Mutations at the Interface of a Two-Helix Minibinder for Gamma-Glutamylaminecyclotransferase

The target is gamma-glutamylaminecyclotransferase from Neopterygii, the large group of ray-finned fishes, and the binder is a 64-residue minibinder. Both the structures and the effects reported here are computed, not measured: each effect rests on how a structure prediction model scores the interface.

Target sequence: MRRLFPTTLGIFSFLLPATQMTHIFVYGTLKKGQPNHYRMLDSTKGNAKFLGCARTVEKYPLVIADKHNIPFLLNVPGEGQRVQGEIYSVDDPMLKFLDWFESCPQMYQRTQVLLEVEEWVGEGEGTPQVGGTTDAFVYSTTTYKPEWLQYPTFESYDAYGDHGLQYVTREDRGSD
Starting design: SERERRRRELEREFEEAEREYQERLRELRRSNDDDEAREARDELQSEYWDRLYDLREAVHENER

Here is the predicted structure of the unmutated complex.
């Protein structure tokens, strides 16, 4: 797209623009205390920083589906419930890893969502107030199975919760 | 290397699965648009999801 300018000054005078950071809202197995959270902490994939907790402004169906009881956020705004989750700031390497891990774009699509902030621990410019709104990207799906629209919906996912739909690949599936 | 080669292979398999799904979906839409066609499309979408799910499991194994 844009041409790079050759640098004629020393390293003290010119630095590349700051690394782009993307805000990602996670609602499922990537949340704190959930089976895949450790992937958010893996610095070999990239960097992710917890910013806070939020709830979607619009309703979305959060269902638990398929043979391993996986949480899916269906991109059907106005249906289901307002979904609770966590916001992370991720760099480009972590974003590429998450797209790969979520099998984007075929299985999940990364789309924008408006969030109402419930807790914020991030610092810096543009810090939202608790009760205010902020935008983030979320992994949701439009390629869901039609019968999933009839499934029970949830406000919050807990793989270890007492909801009768146990996550098949939880930590108790043997040594792995 | 081996891990990265496997990653690229899986990415190609995802793209191929999507291409095949879209082609079969177009064929069903051209044939007719009745209740049998709707049932066939729903079955096709469920088959597509099952294939995507198997590929996802391979992605997760590659990230172990």
């Amino acid at each position: 797209m844009r041409r790079l300018f050759p640098t004629t000054l020393g390293i003290f005078s010119f630095l590349l623009p700051a690394t782009q950071m993307t805000h990602i809202f996670v609602y499922g197995t990537l949340k704190k205390g959930q089976p895949n959270h450790y992937r958010m902490l893996d610095s070999t994939k990239g960097n992710a920083k917890f910013l806070g907790c939020a709830r979607t402004v619009e309703k979305y169906p959060l269902v638990i589906a398929d043979k391993h009881n996986i949480p899916f956020l269906l991109n059907v705004p106005g249906e289901g419930q307002r979904v609770q989750g966590e916001i992370y700031s991720v760099d480009d390497p972590m974003l590429k890893f998450l797209d790969w891990f979520e099998s984007c774009p075929q299985m999940y699509q990364r789309t924008q969502v408006l969030l109402e902030v419930e807790e914020w621990v991030g610092e810096g410019e543009g810090t939202p107030q608790v009760g205010g709104t902020t935008d983030a990207f979320v992994y949701s799906t439009t390629t869901y199975k039609p019968e999933w629209l009839q499934y029970p919906t949830f406000e919050s996912y807990d793989a270890y919760g007492d909801h009768g739909l146990q996550y098949v690949t939880r930590e108790d599936r043997g040594s792995d | 290397s081996e891990r990265e080669r496997r990653r690229r292979e899986l990415e190609r398999e995802f793209e191929e699965a999507e291409r095949e799904y879209q082609e079969r979906l177009r064929e069903l839409r051209r044939s007719n648009d009745d209740d049998e066609a709707r049932e066939a499309r729903d079955e096709l979408q469920s088959e597509y999801w099952d294939r995507l799910y198997d590929l996802r499991e391979a992605v997760h194994e590659n990230e172990r």

The starting design meets the target through two helices. On helix 1, binder residues Arg7, Leu10 and Glu11 lie against target Trp100, while Phe14 and Glu18 reach target Gln106, with Phe14 also touching Ser103. Helix 2 runs across the rest of the site. Near its start, Gln45, Trp49 and Asp50 meet the target loop around Thr143, Tyr144 and Lys145. In its middle, Tyr53 and Arg56 sit by target Met107, with Tyr53 also reaching His68. At its end, His60 contacts target Phe101, and Glu63 pairs with Lys45 and hydrogen-bonds to Trp100. This design is the first incumbent, and each mutant below is compared with the incumbent of its moment.

1. The first mutant carries Arg56His, on helix 2. It is predicted to bind more tightly than the starting design and becomes the incumbent. Arg56 touches only target Met107, whereas His56 contacts Glu102, Ser103 and Met107 and hydrogen-bonds to Ser103. A smaller polar ring probably suits this mixed patch better than a long charged chain. Nearby, binder Tyr53 gains a hydrogen bond to target Arg173.

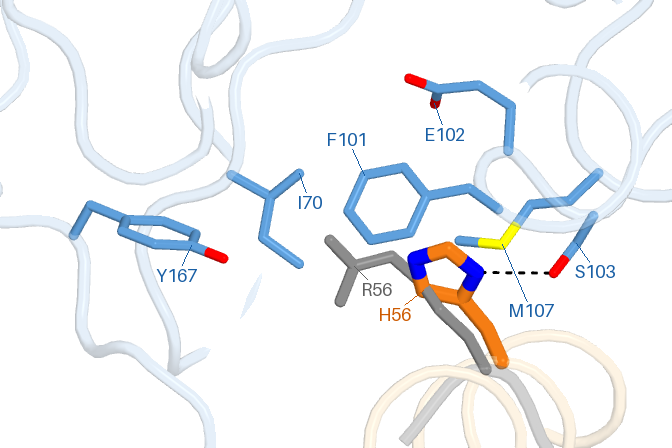
Close-up of Arg56His near target residues Glu102, Ser103 and Met107, with the old side chain in gray, the new one in orange and the target's residues in blue. Dashes in these pictures mark polar contacts in a single prediction; the discussion ignores those that don't recur across predictions.

2. The next mutant combines Arg7Trp on helix 1 with Glu57Ser on helix 2. The model ranks it far lower, so the incumbent stands. Trp7 still lies against target Trp100, but Ser57 has no charge and cannot keep the salt bridges that Glu57 makes with Arg170 and Arg173; hydrogen bonds to His68 and Arg173 remain. Binder Glu18 also loses its contact with Gln106. Losing the negative charge beside two arginines is a plausible cost, but the pair cannot be separated here.

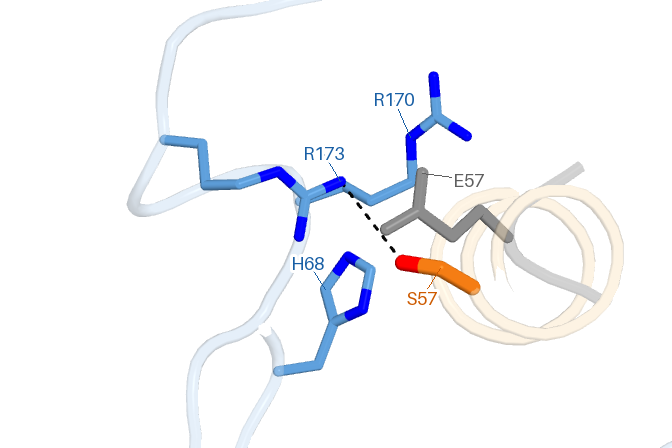
Close-up of Glu57Ser with target residues His68, Arg170 and Arg173.

3. Glu15Met replaces an acidic residue on helix 1 with a nonpolar one. Predicted affinity is essentially unchanged, and the incumbent is kept. Both side chains only graze target Gln106, so this position probably contributes little. The hydrogen bond from binder Tyr53 to Arg173 disappears without a visible penalty.

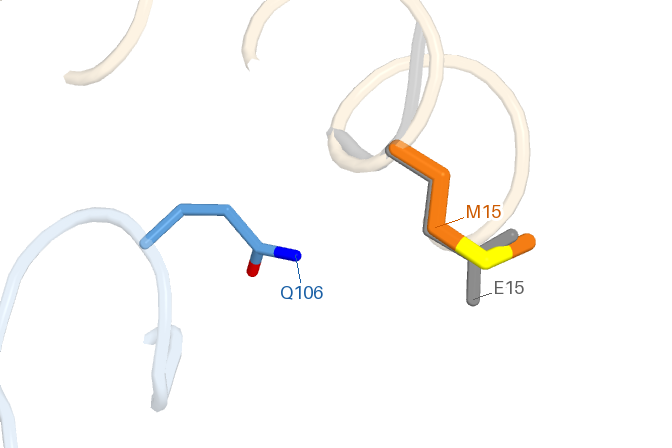
Close-up of Glu15Met with target residue Gln106.

4. Arg7Gly strips the side chain from position 7 on helix 1. This mutant is a poorer predicted binder, and the incumbent remains. Arg7 rests against target Trp100; Gly7 has almost nothing to offer that large ring, which likely explains part of the loss. Binder Glu18 also loses its hydrogen bond to Gln106, and Asp42 its contact with Pro146, although Tyr53 gains a hydrogen bond to the backbone of Thr143.

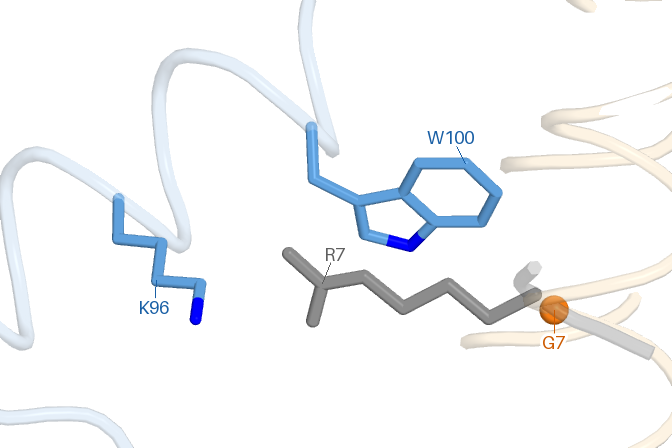
Close-up of Arg7Gly with target residues Lys96 and Trp100.

5. Leu10Trp and Glu63Tyr are made together, one on each helix. The double mutant is predicted to bind far more weakly and is set aside. Trp10 has no lasting contact with the target, where Leu10 lies against Trp100. Tyr63 keeps Trp100 but loses the salt bridge to Lys45, the contact with Phe97 and a backbone hydrogen bond to Arg39. Binder Arg7 and Glu11 come away from Trp100 too. Tyrosine cannot replace glutamate's negative charge, a likely cost, though neither mutation can be blamed alone.

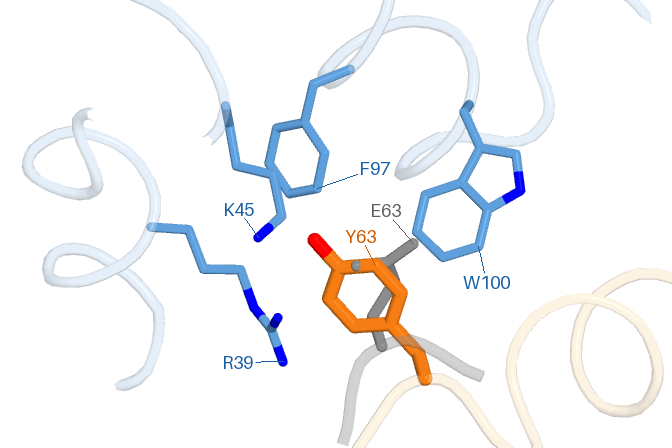
Close-up of Glu63Tyr with target residues Arg39, Lys45, Phe97 and Trp100.

6. A second pair joins Leu10Phe on helix 1 to Glu61Leu on helix 2. By the model it is much less likely to bind, and the incumbent holds. Phe10 loses touch with target Trp100, as do binder Arg7 and Glu11. Leu61 gives up Glu61's salt bridge with Arg170, an exchange of charge for a nonpolar chain that probably hurts. The pairing leaves the share of each mutation open.

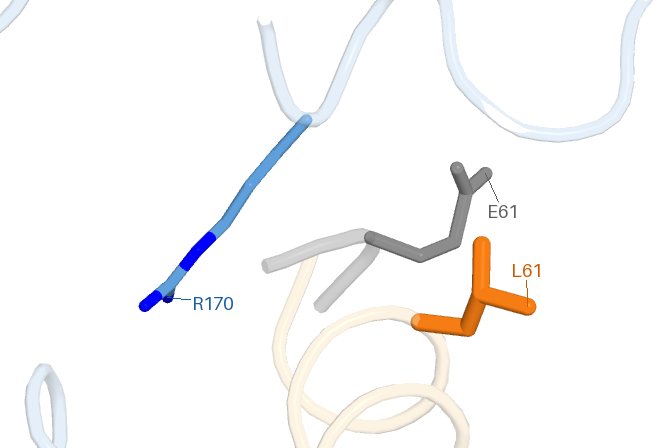
Close-up of Glu61Leu with target residue Arg170.

7. His56Arg and His60Arg, both on helix 2, put two arginines in place of two histidines. The mutant ranks far lower than the incumbent, which is retained. Arg56 forms a salt bridge with target Glu102 but loses Ser103; Arg60 still touches Phe101 but loses the hydrogen bond to its backbone. Arg56 beside His60 is simply the starting arrangement, which trails the incumbent less severely, so His60Arg probably adds to the damage.

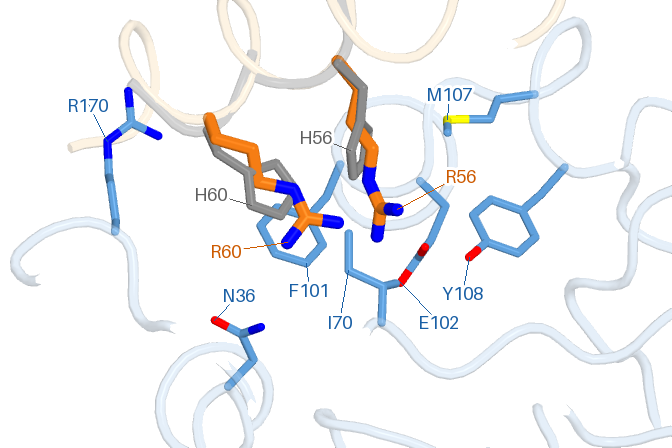
Close-up of His56Arg and His60Arg with target residues including Phe101, Glu102, Met107 and Arg170.

8. His56Leu tests a purely nonpolar side chain at the same position on helix 2. Predicted affinity is far lower, and the incumbent stays. Leu56 keeps its contact with target Met107 but loses Glu102 and Ser103, including the hydrogen bond to Ser103. A side chain that cannot hydrogen-bond is probably a poor match for these polar neighbors.

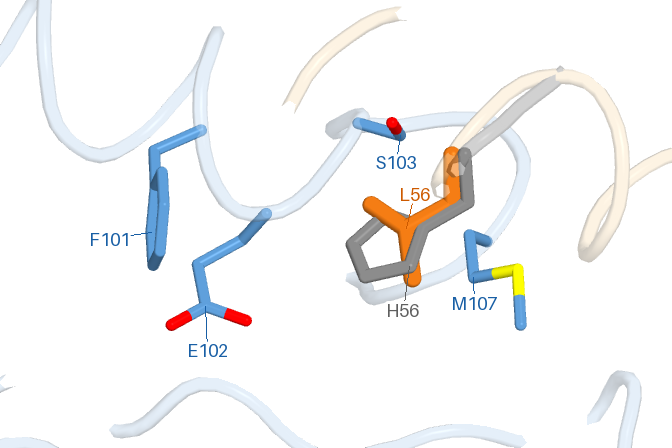
Close-up of His56Leu with target residues Phe101, Glu102, Ser103 and Met107.

9. Leu10Val trims one nonpolar side chain to a slightly smaller one on helix 1. The mutant is level with the incumbent, which is not replaced. Val10 still lies against target Trp100, so the nonpolar contact is apparently preserved. On helix 2, Val59 and Asn62 pick up contacts with Phe101 and Trp100, while His60 loses its hydrogen bond to the backbone of Phe101.

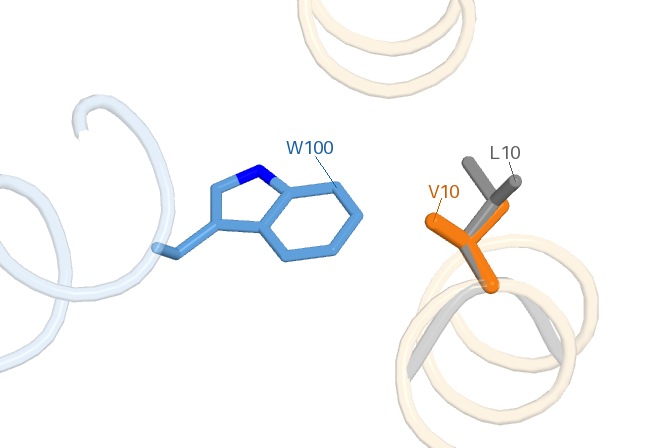
Close-up of Leu10Val with target residue Trp100.

10. Asp42Glu and Glu63Met change both ends of helix 2. This mutant is a far poorer predicted binder, and the incumbent is unchanged. The binder shifts on the target. Glu42 no longer holds Pro146, and Met63 touches Arg39, Phe97, Trp100 and Phe101 but cannot form Glu63's salt bridge with Lys45. More nonpolar contact evidently does not compensate, perhaps because the charge is missing, yet the shift and the second mutation blur the cause.

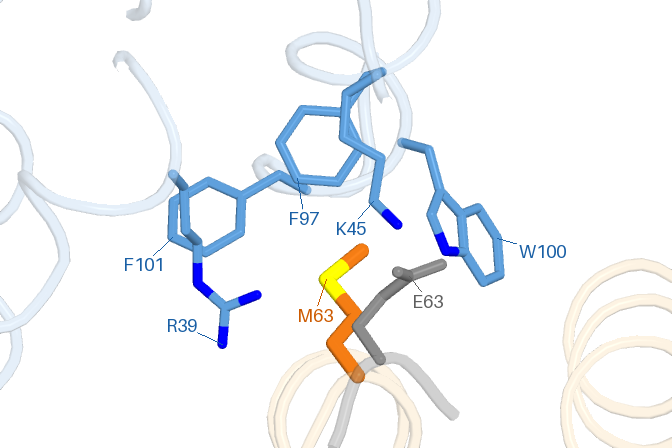
Close-up of Glu63Met with target residues Arg39, Lys45, Phe97, Trp100 and Phe101.

11. His60Lys, near the end of helix 2, leaves the predicted affinity about where it was, so the incumbent is kept. Lys60 still touches target Phe101 but loses the hydrogen bond to that residue's backbone, and its positive charge comes near Arg173. Neither change appears to matter much; the retained contact with Phe101 may be enough.

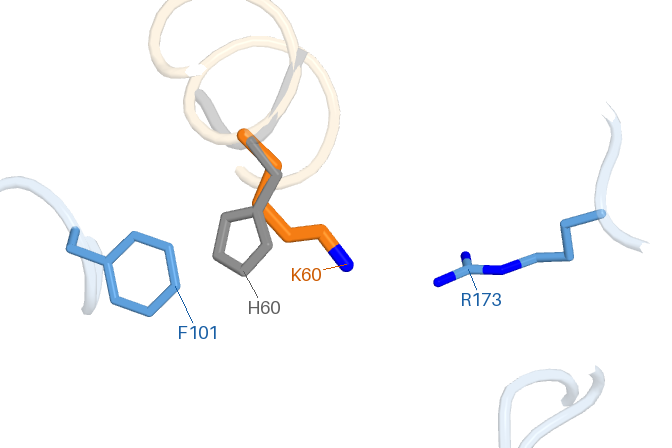
Close-up of His60Lys with target residues Phe101 and Arg173.

12. Arg7Tyr returns to helix 1 with an aromatic side chain. It is predicted to bind much more weakly than the incumbent, which stands. Tyr7 touches target Trp100 and even gains a hydrogen bond to it, but binder Leu10 and Glu11 both lose their contacts with the same residue. The bulkier ring may be crowding its neighbors away.

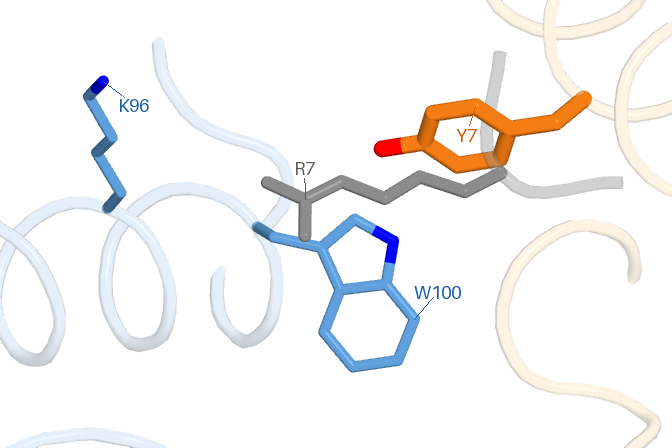
Close-up of Arg7Tyr with target residues Lys96 and Trp100.

13. Leu52Phe enlarges a nonpolar residue on helix 2. The model places this mutant far below the incumbent, which remains. Phe52 keeps target Gln106 and adds Met107, so its own contacts do not explain the drop. Elsewhere, Tyr53 loses its hydrogen bond to Arg173, Glu57 its salt bridge with Arg170, and Ser46 its contact with Lys145. The larger ring possibly disturbs the fit of helix 2.

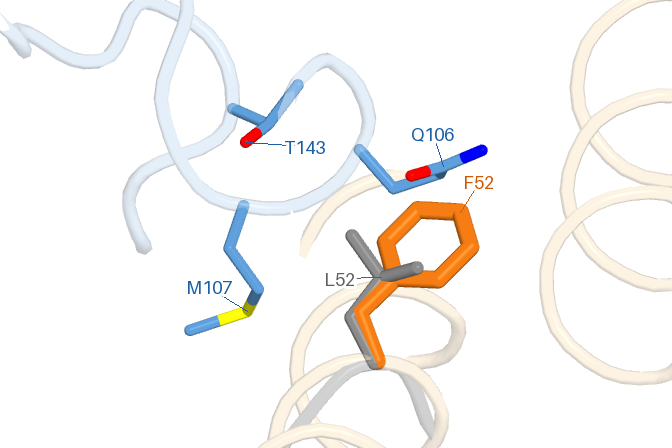
Close-up of Leu52Phe with target residues Gln106, Met107 and Thr143.

14. Tyr53Leu swaps an aromatic residue in the middle of helix 2 for a smaller nonpolar one. The mutant ranks higher and becomes the incumbent, now carrying His56 and Leu53. Tyr53 contacts target His68, Ile70 and Met107 and hydrogen-bonds to Arg173; Leu53 keeps Met107 and adds Asp66. In exchange, binder Gln45 and Trp49 gain hydrogen bonds to the backbone of Thr143. The smaller side chain may let this stretch of helix settle closer to that loop.

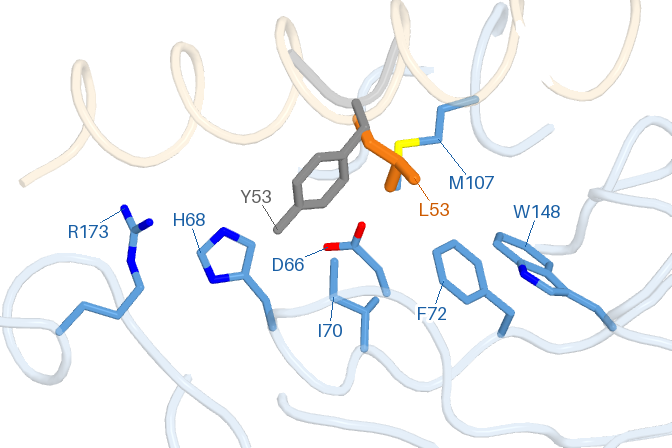
Close-up of Tyr53Leu with target residues including Asp66, His68, Met107 and Arg173.

15. Phe14Tyr adds a single hydroxyl group on helix 1. Predicted affinity is lower, and the incumbent holds. Tyr14 keeps both of Phe14's contacts, target Ser103 and Gln106, and gains a hydrogen bond to Ser103, so the contacts do not account for the loss. The extra polar group may cost more than its bond returns.

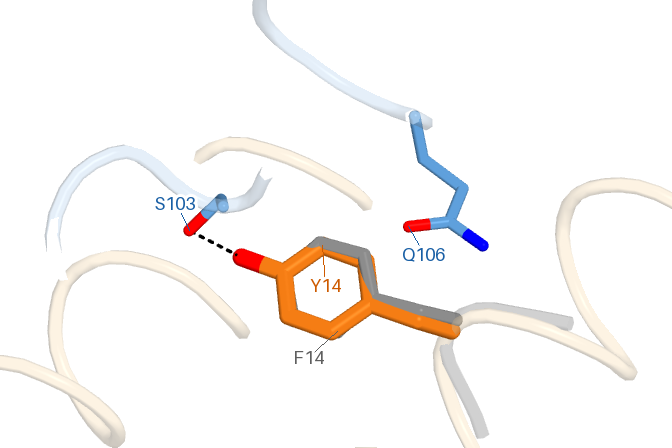
Close-up of Phe14Tyr with target residues Ser103 and Gln106.

16. Ser46Thr adds a methyl group near the start of helix 2. The mutant is a near match for the incumbent, which stays in place. Ser46 lightly brushes target Lys145 and Glu147; Thr46 makes a firmer contact with Lys145. At the edge of the site, so small a gain probably counts for little.

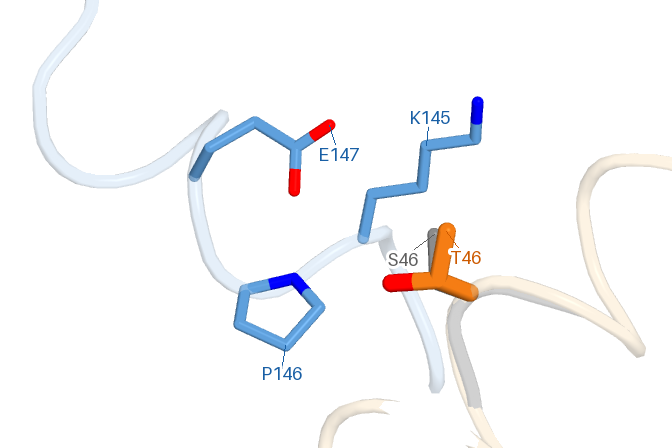
Close-up of Ser46Thr with target residues Lys145, Pro146 and Glu147.

17. Trp49Met and Glu57Asp are made together on helix 2. The double mutant is more likely to bind, by the model, and becomes the incumbent. Trp49 spans target residues from Phe72 to Trp148 and hydrogen-bonds to Thr143; Met49 keeps only Met107, Lys145 and Trp148. Asp57 gives up salt bridges with Lys67 and Arg173 but hydrogen-bonds to His68. Binder Tyr48 now reaches Thr143, and Gln45 bonds to the backbone of Thr142. Flexible methionine may fit this crowded loop more easily than tryptophan, but the two mutations are not separated.

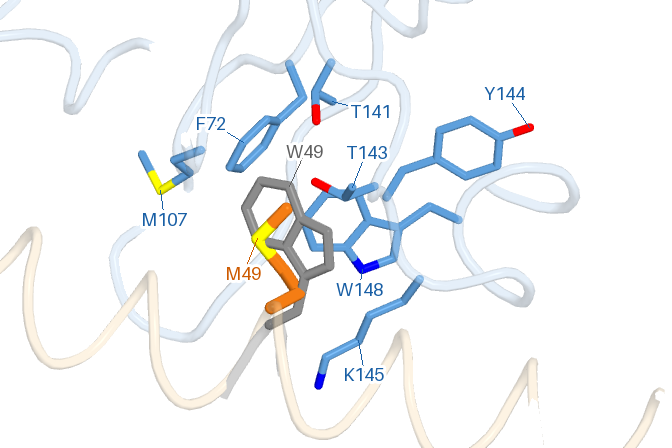
Close-up of Trp49Met with target residues including Met107, Thr143, Lys145 and Trp148.

The last incumbent is the best design overall. It carries Arg56His, Tyr53Leu, Trp49Met and Glu57Asp, and is predicted to bind far more tightly than the starting design.

Final design: SERERRRRELEREFEEAEREYQERLRELRRSNDDDEAREARDELQSEYMDRLLDLHDAVHENER

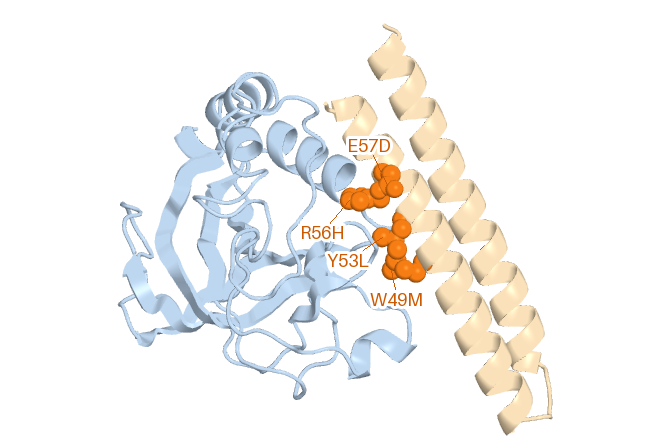
The whole final complex, with the target in pale blue, the binder in pale orange and the side chains that differ from the start as orange spheres.

What this target wants from a binder, as far as the predictions go, is close packing around Trp100 and Met107 with polar groups placed at the rim. On helix 1, the model favors arginine at position 7 over glycine, tyrosine or, in a paired mutant, tryptophan. Position 10 accepts leucine or valine against Trp100; tryptophan and phenylalanine appear only in failing pairs, so caution toward large rings there is reasonable but unproven. Position 14 favors phenylalanine over tyrosine.

On helix 2, position 56 favors histidine, which suits Ser103 and Glu102 better than arginine or leucine. Position 53 favors leucine over tyrosine, and position 52 leucine over phenylalanine. Position 60 tolerates histidine or lysine beside Phe101, while arginine looks doubtful. Glutamate at position 63 appears worth keeping for Lys45 and Trp100, since both replacements fare badly, though each came with a second mutation. An acid at position 57 and methionine at position 49 are supported only by paired mutants. Positions 15 and 46 have little influence in the changes tried.

The main things to avoid are oversized rings where a compact side chain already fits, and the loss of a charge that has an opposite partner. Nor is a new contact or hydrogen bond a reliable sign of gain: Tyr7, Tyr14 and Phe52 each add one, and each is predicted to weaken binding.